The starting design is a 69-residue minibinder that lays two helices and a loop near its N-terminus against its target, an HTH merR-type domain-containing protein.

Target sequence: MKIGEIEARSGASRHTLRYYEQIGLISPQRRTNNYRVYTAQTLQDLDFIQRAQSMGFSLGEIGEILEAQRNQMIDCADGAKLIERKMAEIEQKIANLQSIYRYLDQERANLEASAARQLELQQLNSSSI

Starting binder: GGEYRGLRDYAQKFLEDGDPDEEEYDEFLAAINEQLEFAKIRGSEEDIEDLKEMYQMVKEAAEEFKRRQ

Folding the sequences together gives this model.
């Protein structure tokens, strides 16, 4: 495929394709006429890159996965380890956010209790007239 | 750290060595925005700031191109 066809089929712009080539995510072949030829494998890789980024993987992490696949260093077990590593990062972010949420919930409850005591004291002071 | 150093290098080359037309500017701005949306999903403030700087740099160049037309 030439660049115009791969753009249309993948939805990736030529700038994205050039950038991904520059950082090694895709490796189009150069022909004698100095134009790039893209393959069905390039389409599959672009689809994978898009899906993985949507799941929160960085291009660096994606590059590790793709390099492992291309070297047949496999693949399913190594891919599962990378996913587990990402899940652990997300679990840590969730735990941190939950800690913040619990702190705010407690401070809100403390402030509400203080407001209720203040109102009760005001009512008692008004009744002592 | 430097997740988008390669894209920054690409952007410099695009602005210095290219002779982009209006469509090429618009396509590159769209490509940067796509990466910006992915950086937001990751929650990477450093990457978000890098991409915003690149977006502004390319956008200013695109506006200058339009003024020359």
């Amino acid at each position: 495929m030439k660049i115009g066809e791969i753009e249309a089929r993948s939805g990736a712009s030529r700038h994205t394709l050039r950038y991904y080539e520059q950082i090694g995510l895709i490796s189009p072949q150069r022909r004698t006429n100095n134009y790039r030829v893209y393959t069905a494998q390039t389409l599959q890789d672009l689809d994978f890159i898009q899906r993985a980024q949507s799941m929160g993987f960085s291009l660096g992490e994606i590059g590790e996965i793709l390099e492992a696949q291309r070297n047949q260093m496999i693949d399913c077990a190594d891919g599962a380890k990378l996913i587990e590593r990402k899940m652990a990062e997300i679990e840590q972010k969730i735990a941190n956010l939950q800690s913040i949420y619990r702190y705010l919930d407690q401070e809100r409850a403390n402030l509400e209790a203080s407001a209720a005591r203040q109102l009760e004291l005001q009512q008692l002071n008004s009744s002592s007239i | 750290g430097g997740e988008y150093r390669g894209l920054r290098d690409y952007a410099q080359k695009f602005l210095e060595d290219g002779d982009p037309d209006e469509e090429e500017y618009d396509e590159f701005l769209a490509a940067i925005n796509e990466q910006l949306e992915f950086a937001k999903i990751r929650g990477s403030e450093e990457d978000i700031e890098d991409l915003k700087e690149m977006y502004q740099m390319v956008k200013e160049a695109a506006e200058e191109f339009k003024r020359r037309q």

All structures and binding outcomes here are computed predictions, not measurements.

The binder's Tyr10, Phe14 and Phe28 gather around target His15, and its Leu7 rests on target Tyr19. Along the second helix, binder Gln35, Phe38, Ile41 and Arg42 face the target stretch from Gln53 to Ser58, while the binder's loop reaches the target backbone just beyond. Each design below mutates the parent sequence, meaning the best binder so far.

The first design changes tyrosine 4 to leucine and arginine 42 to threonine. Tyr4 only grazes the target, whereas Arg42 lies against target Gly56 and Ser58 and hydrogen-bonds through its backbone to target Lys93. Given these mutations, the variant is expected to fall far short of the parent sequence in binding. No reliable complex emerges, perhaps because threonine is too short to replace arginine and suits helices poorly.

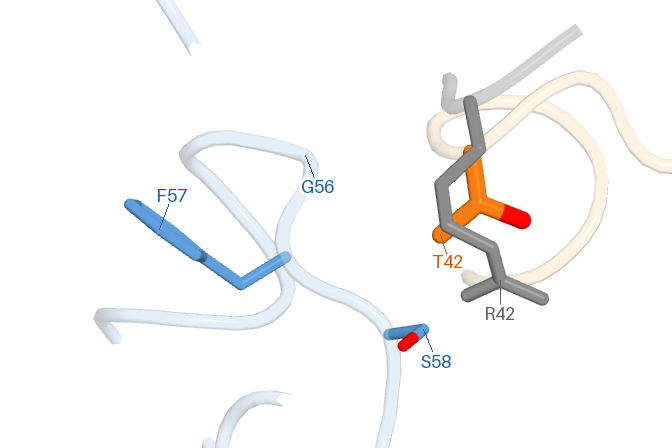
Arginine 42 to threonine near target Gly56, Phe57 and Ser58, with the old side chain gray, the new one orange and the target's residues blue. Here and below, any dashes link polar atoms that lie close in one sampled model; the description keeps to bonds found in a majority of the models.

Next, glutamate 3 goes to proline and phenylalanine 28 to valine. Glu3 hydrogen-bonds to the backbone of target Leu59 and Gly60, and Phe28 leans on target His15. With both in place, the target is predicted to be engaged far worse than by the parent sequence. The binder's placement becomes uncertain, plausibly because separate footholds weaken together.

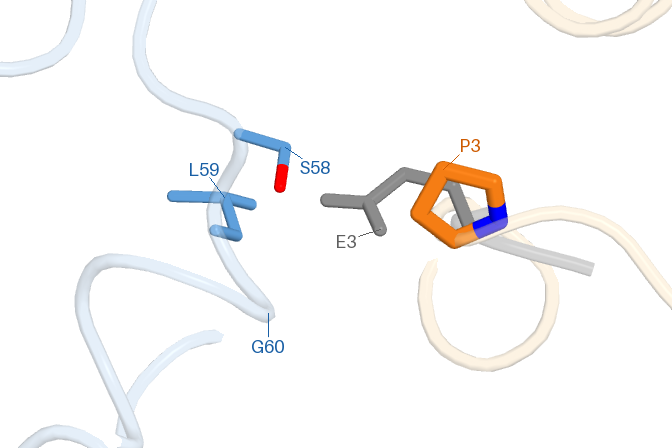
Glutamate 3 to proline, overlaid on the parent's pose, beside target Ser58, Leu59 and Gly60.

Another design changes glutamate 34 to asparagine and glutamine 35 to tyrosine. Glu34 skims target Thr16 and Gln50, while Gln35 hydrogen-bonds to target Tyr20 and Gln53. Bearing these substitutions, the binder is predicted to bind less strongly. Asn34 makes no lasting contact, and Tyr35 bonds to target Thr16 instead. Binder Phe38 leaves target Ser54, suggesting that the bulky tyrosine shifts the helix.

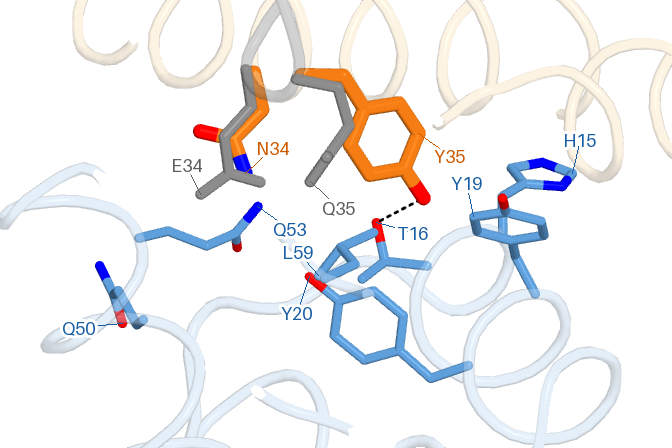
Glutamine 35 to tyrosine and glutamate 34 to asparagine, with target Thr16, Tyr20, Gln50 and Gln53.

Phenylalanine 28 to threonine and arginine 42 to asparagine alter the residues against target His15 and the target's Gly56 loop, respectively. Computed binding after these mutations is far worse than that of the parent sequence. No dependable pose is found; both short polar replacements probably cover too little surface.

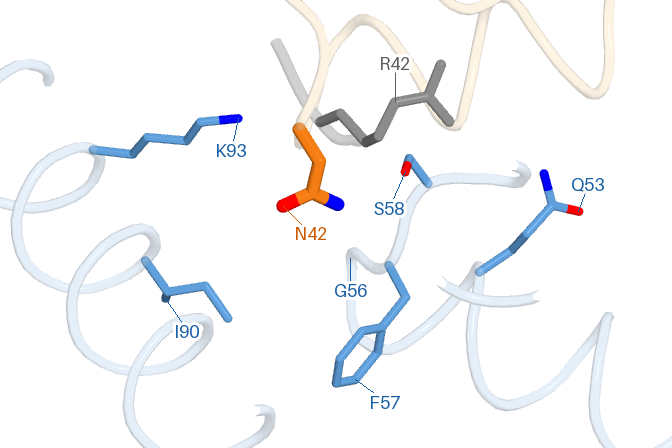
Arginine 42 to asparagine, near target Gly56, Ser58 and Lys93.

Glycine 6 to methionine comes with alanine 31 to tyrosine. The Gly6 backbone hydrogen-bonds to target Gln22, and Ala31 just reaches target Ser13 and Thr16. This variant is expected to trail the parent sequence in binding by a wide margin. It cannot be placed with confidence, possibly because one or both large side chains crowd the interface.

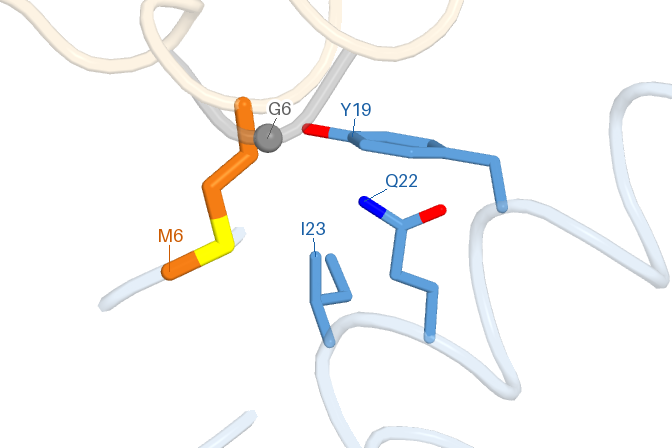
Glycine 6 to methionine, beside target Tyr19, Gln22 and Ile23.

The next pair is aspartate 9 to glutamine and isoleucine 41 to leucine. Asp9 brushes target Gln22, and Ile41 sits against target Ser54. With these in place, the modelled target is engaged about as well as by the parent sequence, which is retained. Both new residues keep the old contacts, suggesting tolerant positions at the rim.

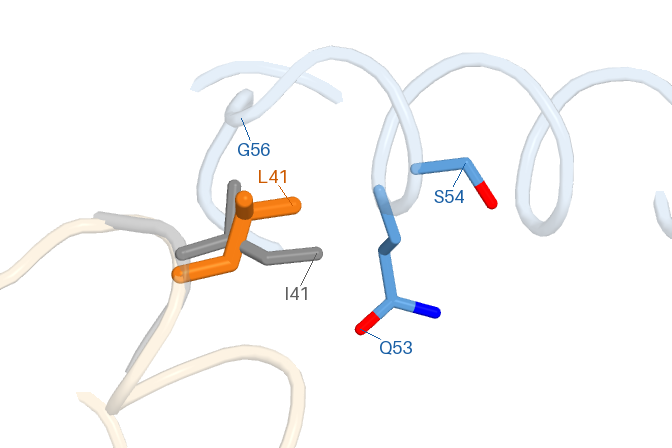
Isoleucine 41 to leucine, with target Gln53, Ser54 and Gly56.

Tyrosine 10 then goes to leucine and glutamine 35 to lysine. Tyr10 hydrogen-bonds to target His15 and lies against both it and Arg18; Gln35 bonds to target Tyr20 and Gln53. So substituted, the binder is predicted to bind much less strongly. No clear binding mode remains. Leucine lacks the ring and hydroxyl, and lysine's charged side chain cannot accept a hydrogen bond, so either could contribute.

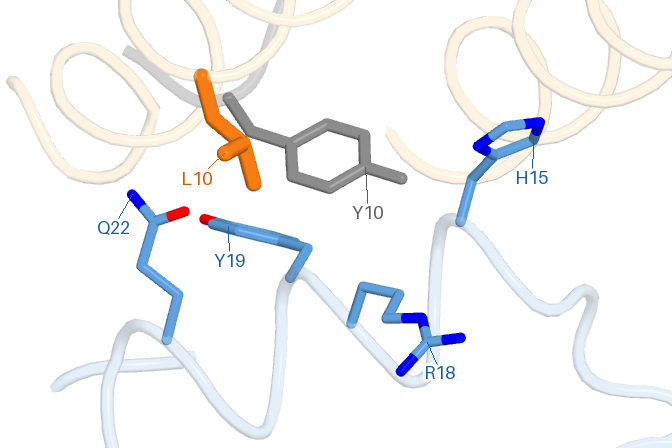
Tyrosine 10 to leucine, overlaid on the parent's pose, near target His15, Arg18 and Tyr19.

Glutamate 3 to asparagine is paired with phenylalanine 38 to glutamine. Glu3 holds the target backbone at Leu59 and Gly60, while Phe38 covers target Gln53 and Ser54. Predicted binding afterward is far below that of the parent sequence. The complex is poorly defined, perhaps from losing both a charged hydrogen-bond acceptor and a broad ring.

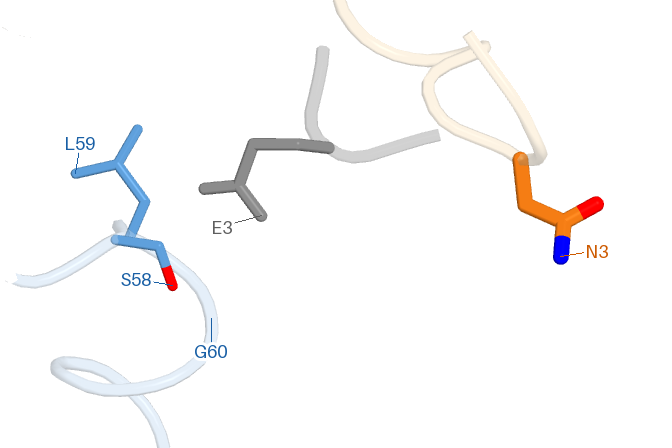
Glutamate 3 to asparagine, overlaid on the parent's pose, with target Ser58, Leu59 and Gly60.

The same contacts are at stake with glutamate 3 to aspartate and phenylalanine 38 to aspartate. Given these mutations, the variant is expected to fall far behind the parent sequence in binding. It finds no trustworthy pose, so keeping the charge at position 3 appears insufficient when that side chain is shorter and the ring at 38 is gone.

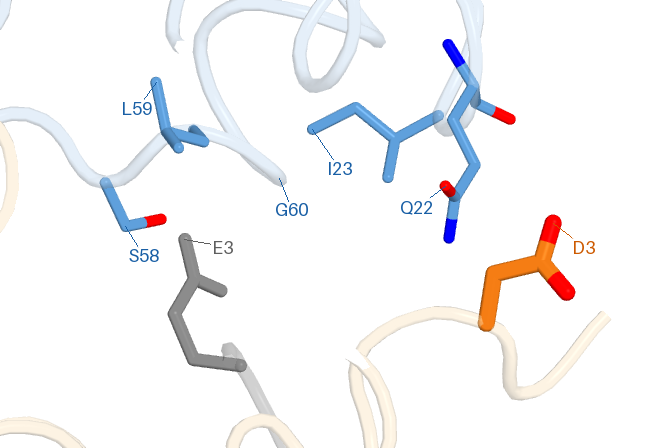
Glutamate 3 to aspartate, overlaid on the parent's pose, near target Ile23, Leu59 and Gly60.

Leucine 7 to isoleucine accompanies glutamate 24 to methionine. Leu7 rests on target Tyr19, and the Glu24 backbone bonds to target His15. With this pair in place, predicted engagement is far poorer than with the parent sequence. There is no reliable structure to explain why, though isoleucine's branching near the backbone or the lost negative charge could matter.

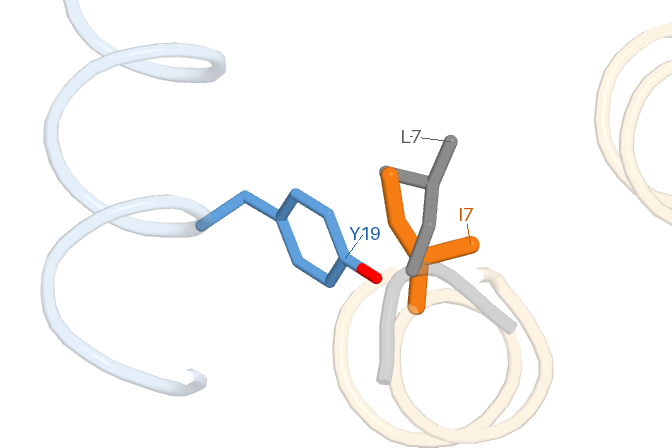
Leucine 7 to isoleucine, beside target Tyr19.

Next come glutamate 27 to aspartate and alanine 31 to leucine. Glu27 lightly touches target Ser13, Arg14 and His15, as Ala31 does target Ser13 and Thr16. Bearing these substitutions, the binder is predicted to bind more strongly, and it becomes the parent sequence. Leu31 nestles against target His15, Thr16 and Tyr19, while Asp27 only grazes His15. Binder Tyr10 gains contact with target Tyr19, although binder Gln35 loses its bond to target Tyr20. Leucine filling spare room is the likely explanation, but neither mutation is tested alone.

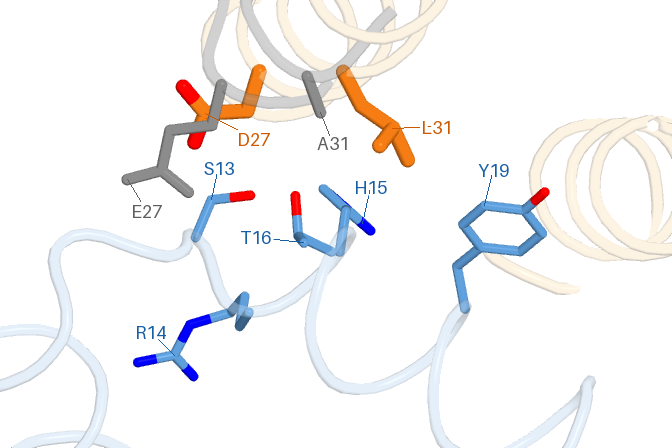
Alanine 31 to leucine and glutamate 27 to aspartate, with target Ser13, Arg14, His15, Thr16 and Tyr19.

In this parent, glutamate 3 goes to proline and glutamate 24 to aspartate. Glu3 still bonds to the target backbone, while Glu24 now only skims target His15. Computed binding after these changes is worse than that of the parent sequence. Asp24 forms a salt bridge with target Arg14 and a hydrogen bond to target His15, but Pro3 makes no stable contact. Losing the loop's hold seems to outweigh the new bonds.

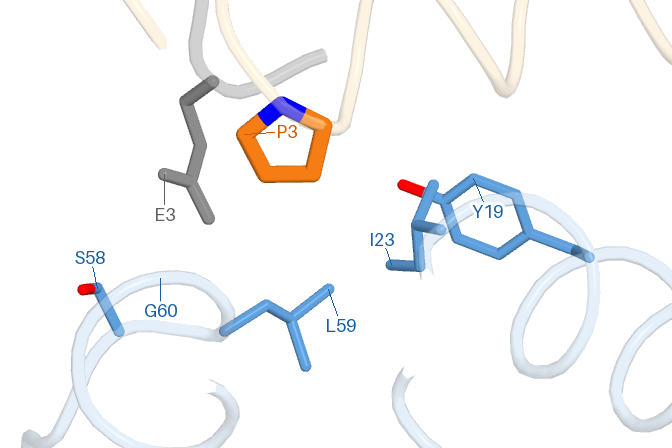
Glutamate 3 to proline, near target Tyr19, Leu59 and Gly60.

Glutamate 24 to aspartate is also tried with glycine 6 to alanine. Glu24 skims target His15, and the Gly6 backbone bonds to target Gln22. Given this pair, the variant is expected to surpass the parent sequence in binding, and both mutations are carried forward. Asp24 again bonds to target Arg14 and His15, and binder Asp27 settles against target Ser13. Ala6 trades the backbone bond for light contact with target Tyr19, Gln22 and Ile23. The salt bridge probably helps, and alanine may steady the first helix, but their shares cannot be separated.

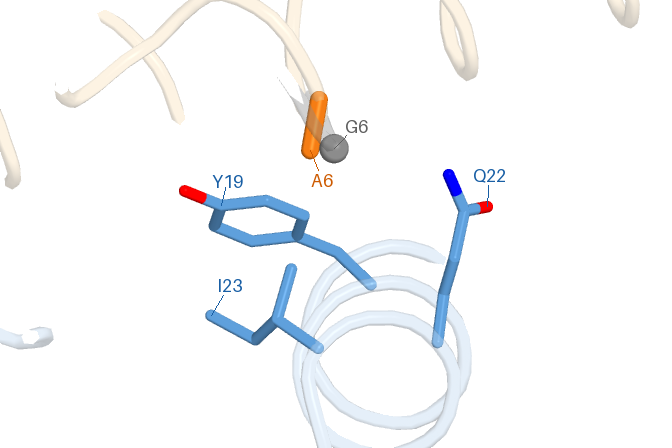
Glycine 6 to alanine, beside target Tyr19, Gln22 and Ile23.

Phenylalanine 28 to leucine comes with isoleucine 41 to glutamine. Phe28 leans on target His15, while Ile41 now only brushes target Ser54 and its surroundings. With these in place, the target is predicted to be engaged about as well as by the parent sequence, which stays. Leu28 keeps the histidine contact, so a sizeable aliphatic group may suffice there. Gln41 hydrogen-bonds to the backbone of target Ser54 and through its own backbone to target Lys93, without evident net benefit.

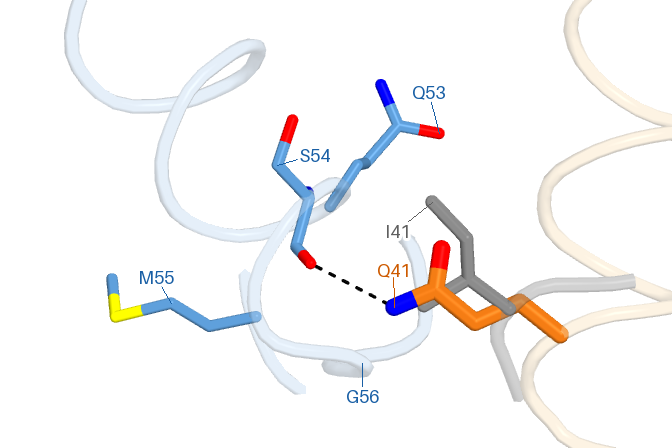
Isoleucine 41 to glutamine, with target Gln53, Ser54, Met55 and Gly56.

Another design changes isoleucine 41 to glutamate and arginine 42 to methionine. Ile41 makes only glancing contacts, while Arg42 meets target Gly56, Ser58 and Lys93. Carrying both, the binder is predicted to bind far less strongly. Glu41 hardly reaches target Lys93, and Met42 touches it and Gly56 without the former hydrogen bond. Binder Glu3 and Gln35 also lose their hydrogen bonds, suggesting that this end of the interface slips.

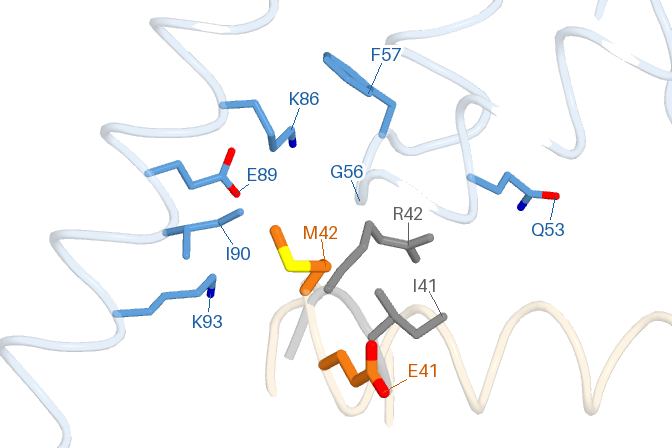
Arginine 42 to methionine and isoleucine 41 to glutamate, near target Gly56, Phe57, Glu89 and Lys93.

Glutamate 3 to asparagine and phenylalanine 38 to threonine alter the residues that hold the target's Leu59 and Gly60 backbone and cover its Gln53 and Ser54. Modelled binding is far worse than that of the parent sequence. Asn3 has no consistent partner, and Thr38 reaches only target Gln53, so both seem too short.

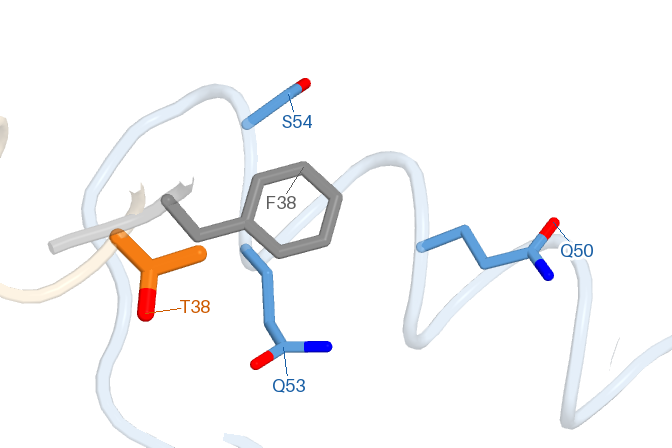
Phenylalanine 38 to threonine, with target Gln50, Gln53 and Ser54.

Glutamate 3 to tyrosine is combined with alanine 6 to valine. Glu3 bonds to the target backbone, and Ala6 lightly meets target Tyr19, Gln22 and Ile23. The variant is expected to roughly equal the parent sequence in binding, and is not kept. Tyr3 lies across target Ile23, Leu59 and Gly60, with a backbone bond to target Tyr19, while Val6 presses on target Tyr19 and Ile23. Added nonpolar contact plausibly offsets glutamate's lost bonds.

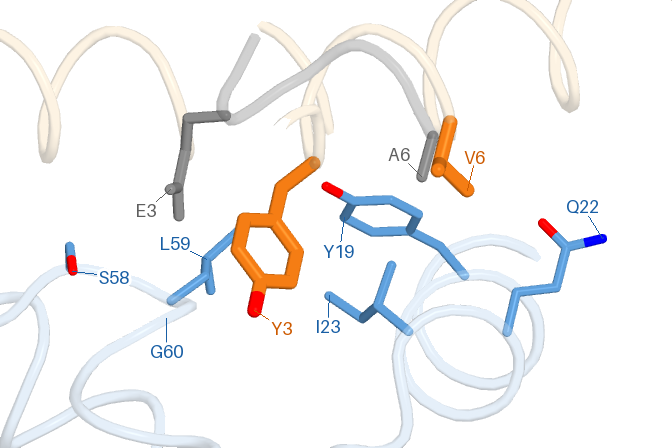
Glutamate 3 to tyrosine and alanine 6 to valine, with target Tyr19, Ile23, Leu59 and Gly60.

Tyrosine 4 to methionine is paired with arginine 42 to glutamine. Tyr4 grazes target Tyr19 and Leu59, and Arg42 meets target Gly56, Ser58 and Lys93. With both in place, predicted engagement is far worse than with the parent sequence. Met4 brushes target Tyr19, and Gln42 keeps arginine's contacts while adding a bond to the backbone of target Phe57. These local contacts do not explain the drop. The cost may lie elsewhere, as binder Glu3 and Gln35 lose bonds to target Leu59 and Gln53, and binder Phe38 leaves target Ser54.

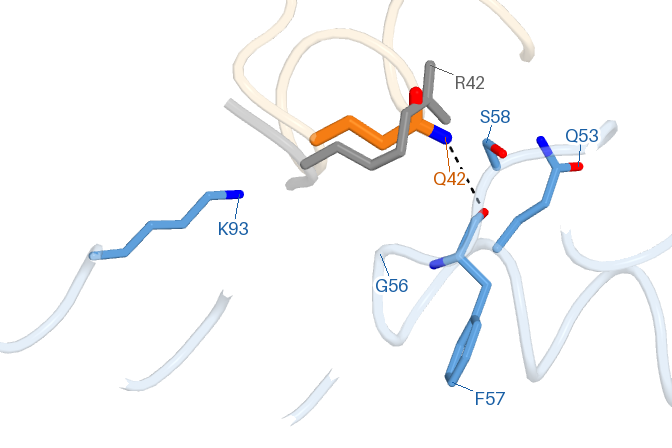
Arginine 42 to glutamine, near target Gly56, Phe57, Ser58 and Lys93.

The best design overall carries glycine 6 to alanine, glutamate 24 to aspartate, glutamate 27 to aspartate and alanine 31 to leucine. It is predicted to bind far better than the starting design, with a confidently modelled interface.

Final binder: GGEYRALRDYAQKFLEDGDPDEEDYDDFLALINEQLEFAKIRGSEEDIEDLKEMYQMVKEAAEEFKRRQ

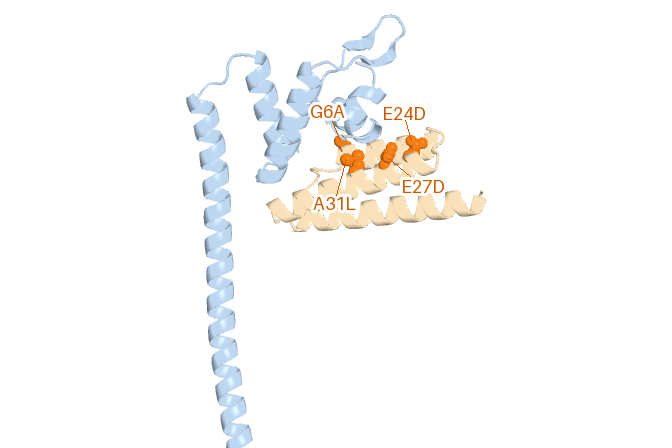
The whole final complex, with the target pale blue, the binder pale orange and the side chains that differ from the start as orange spheres.

The predictions favor a binder that surrounds target His15 with Tyr10, Phe14 and a large hydrophobic residue at 28, either phenylalanine or leucine, while keeping Leu7 on target Tyr19. They favor leucine at 31 against target Thr16, aspartates at 24 and 27 facing target Arg14 and Ser13, and a small residue at 6. At the other end, they favor Gln35 bonding to target Gln53, Phe38 covering target Gln53 and Ser54, and Arg42 along the target's Gly56 loop. Binder position 3 needs to reach target Leu59 and Gly60, as glutamate does, or tyrosine alongside Val6.

Because mutations come in pairs, blame is tentative, but the predictions argue against proline or short side chains at 3, small polar residues at 38, valine or threonine at 28, methionine at 6 together with tyrosine at 31, and replacing the binder's Tyr4, Leu7, Tyr10, Gln35 or Arg42.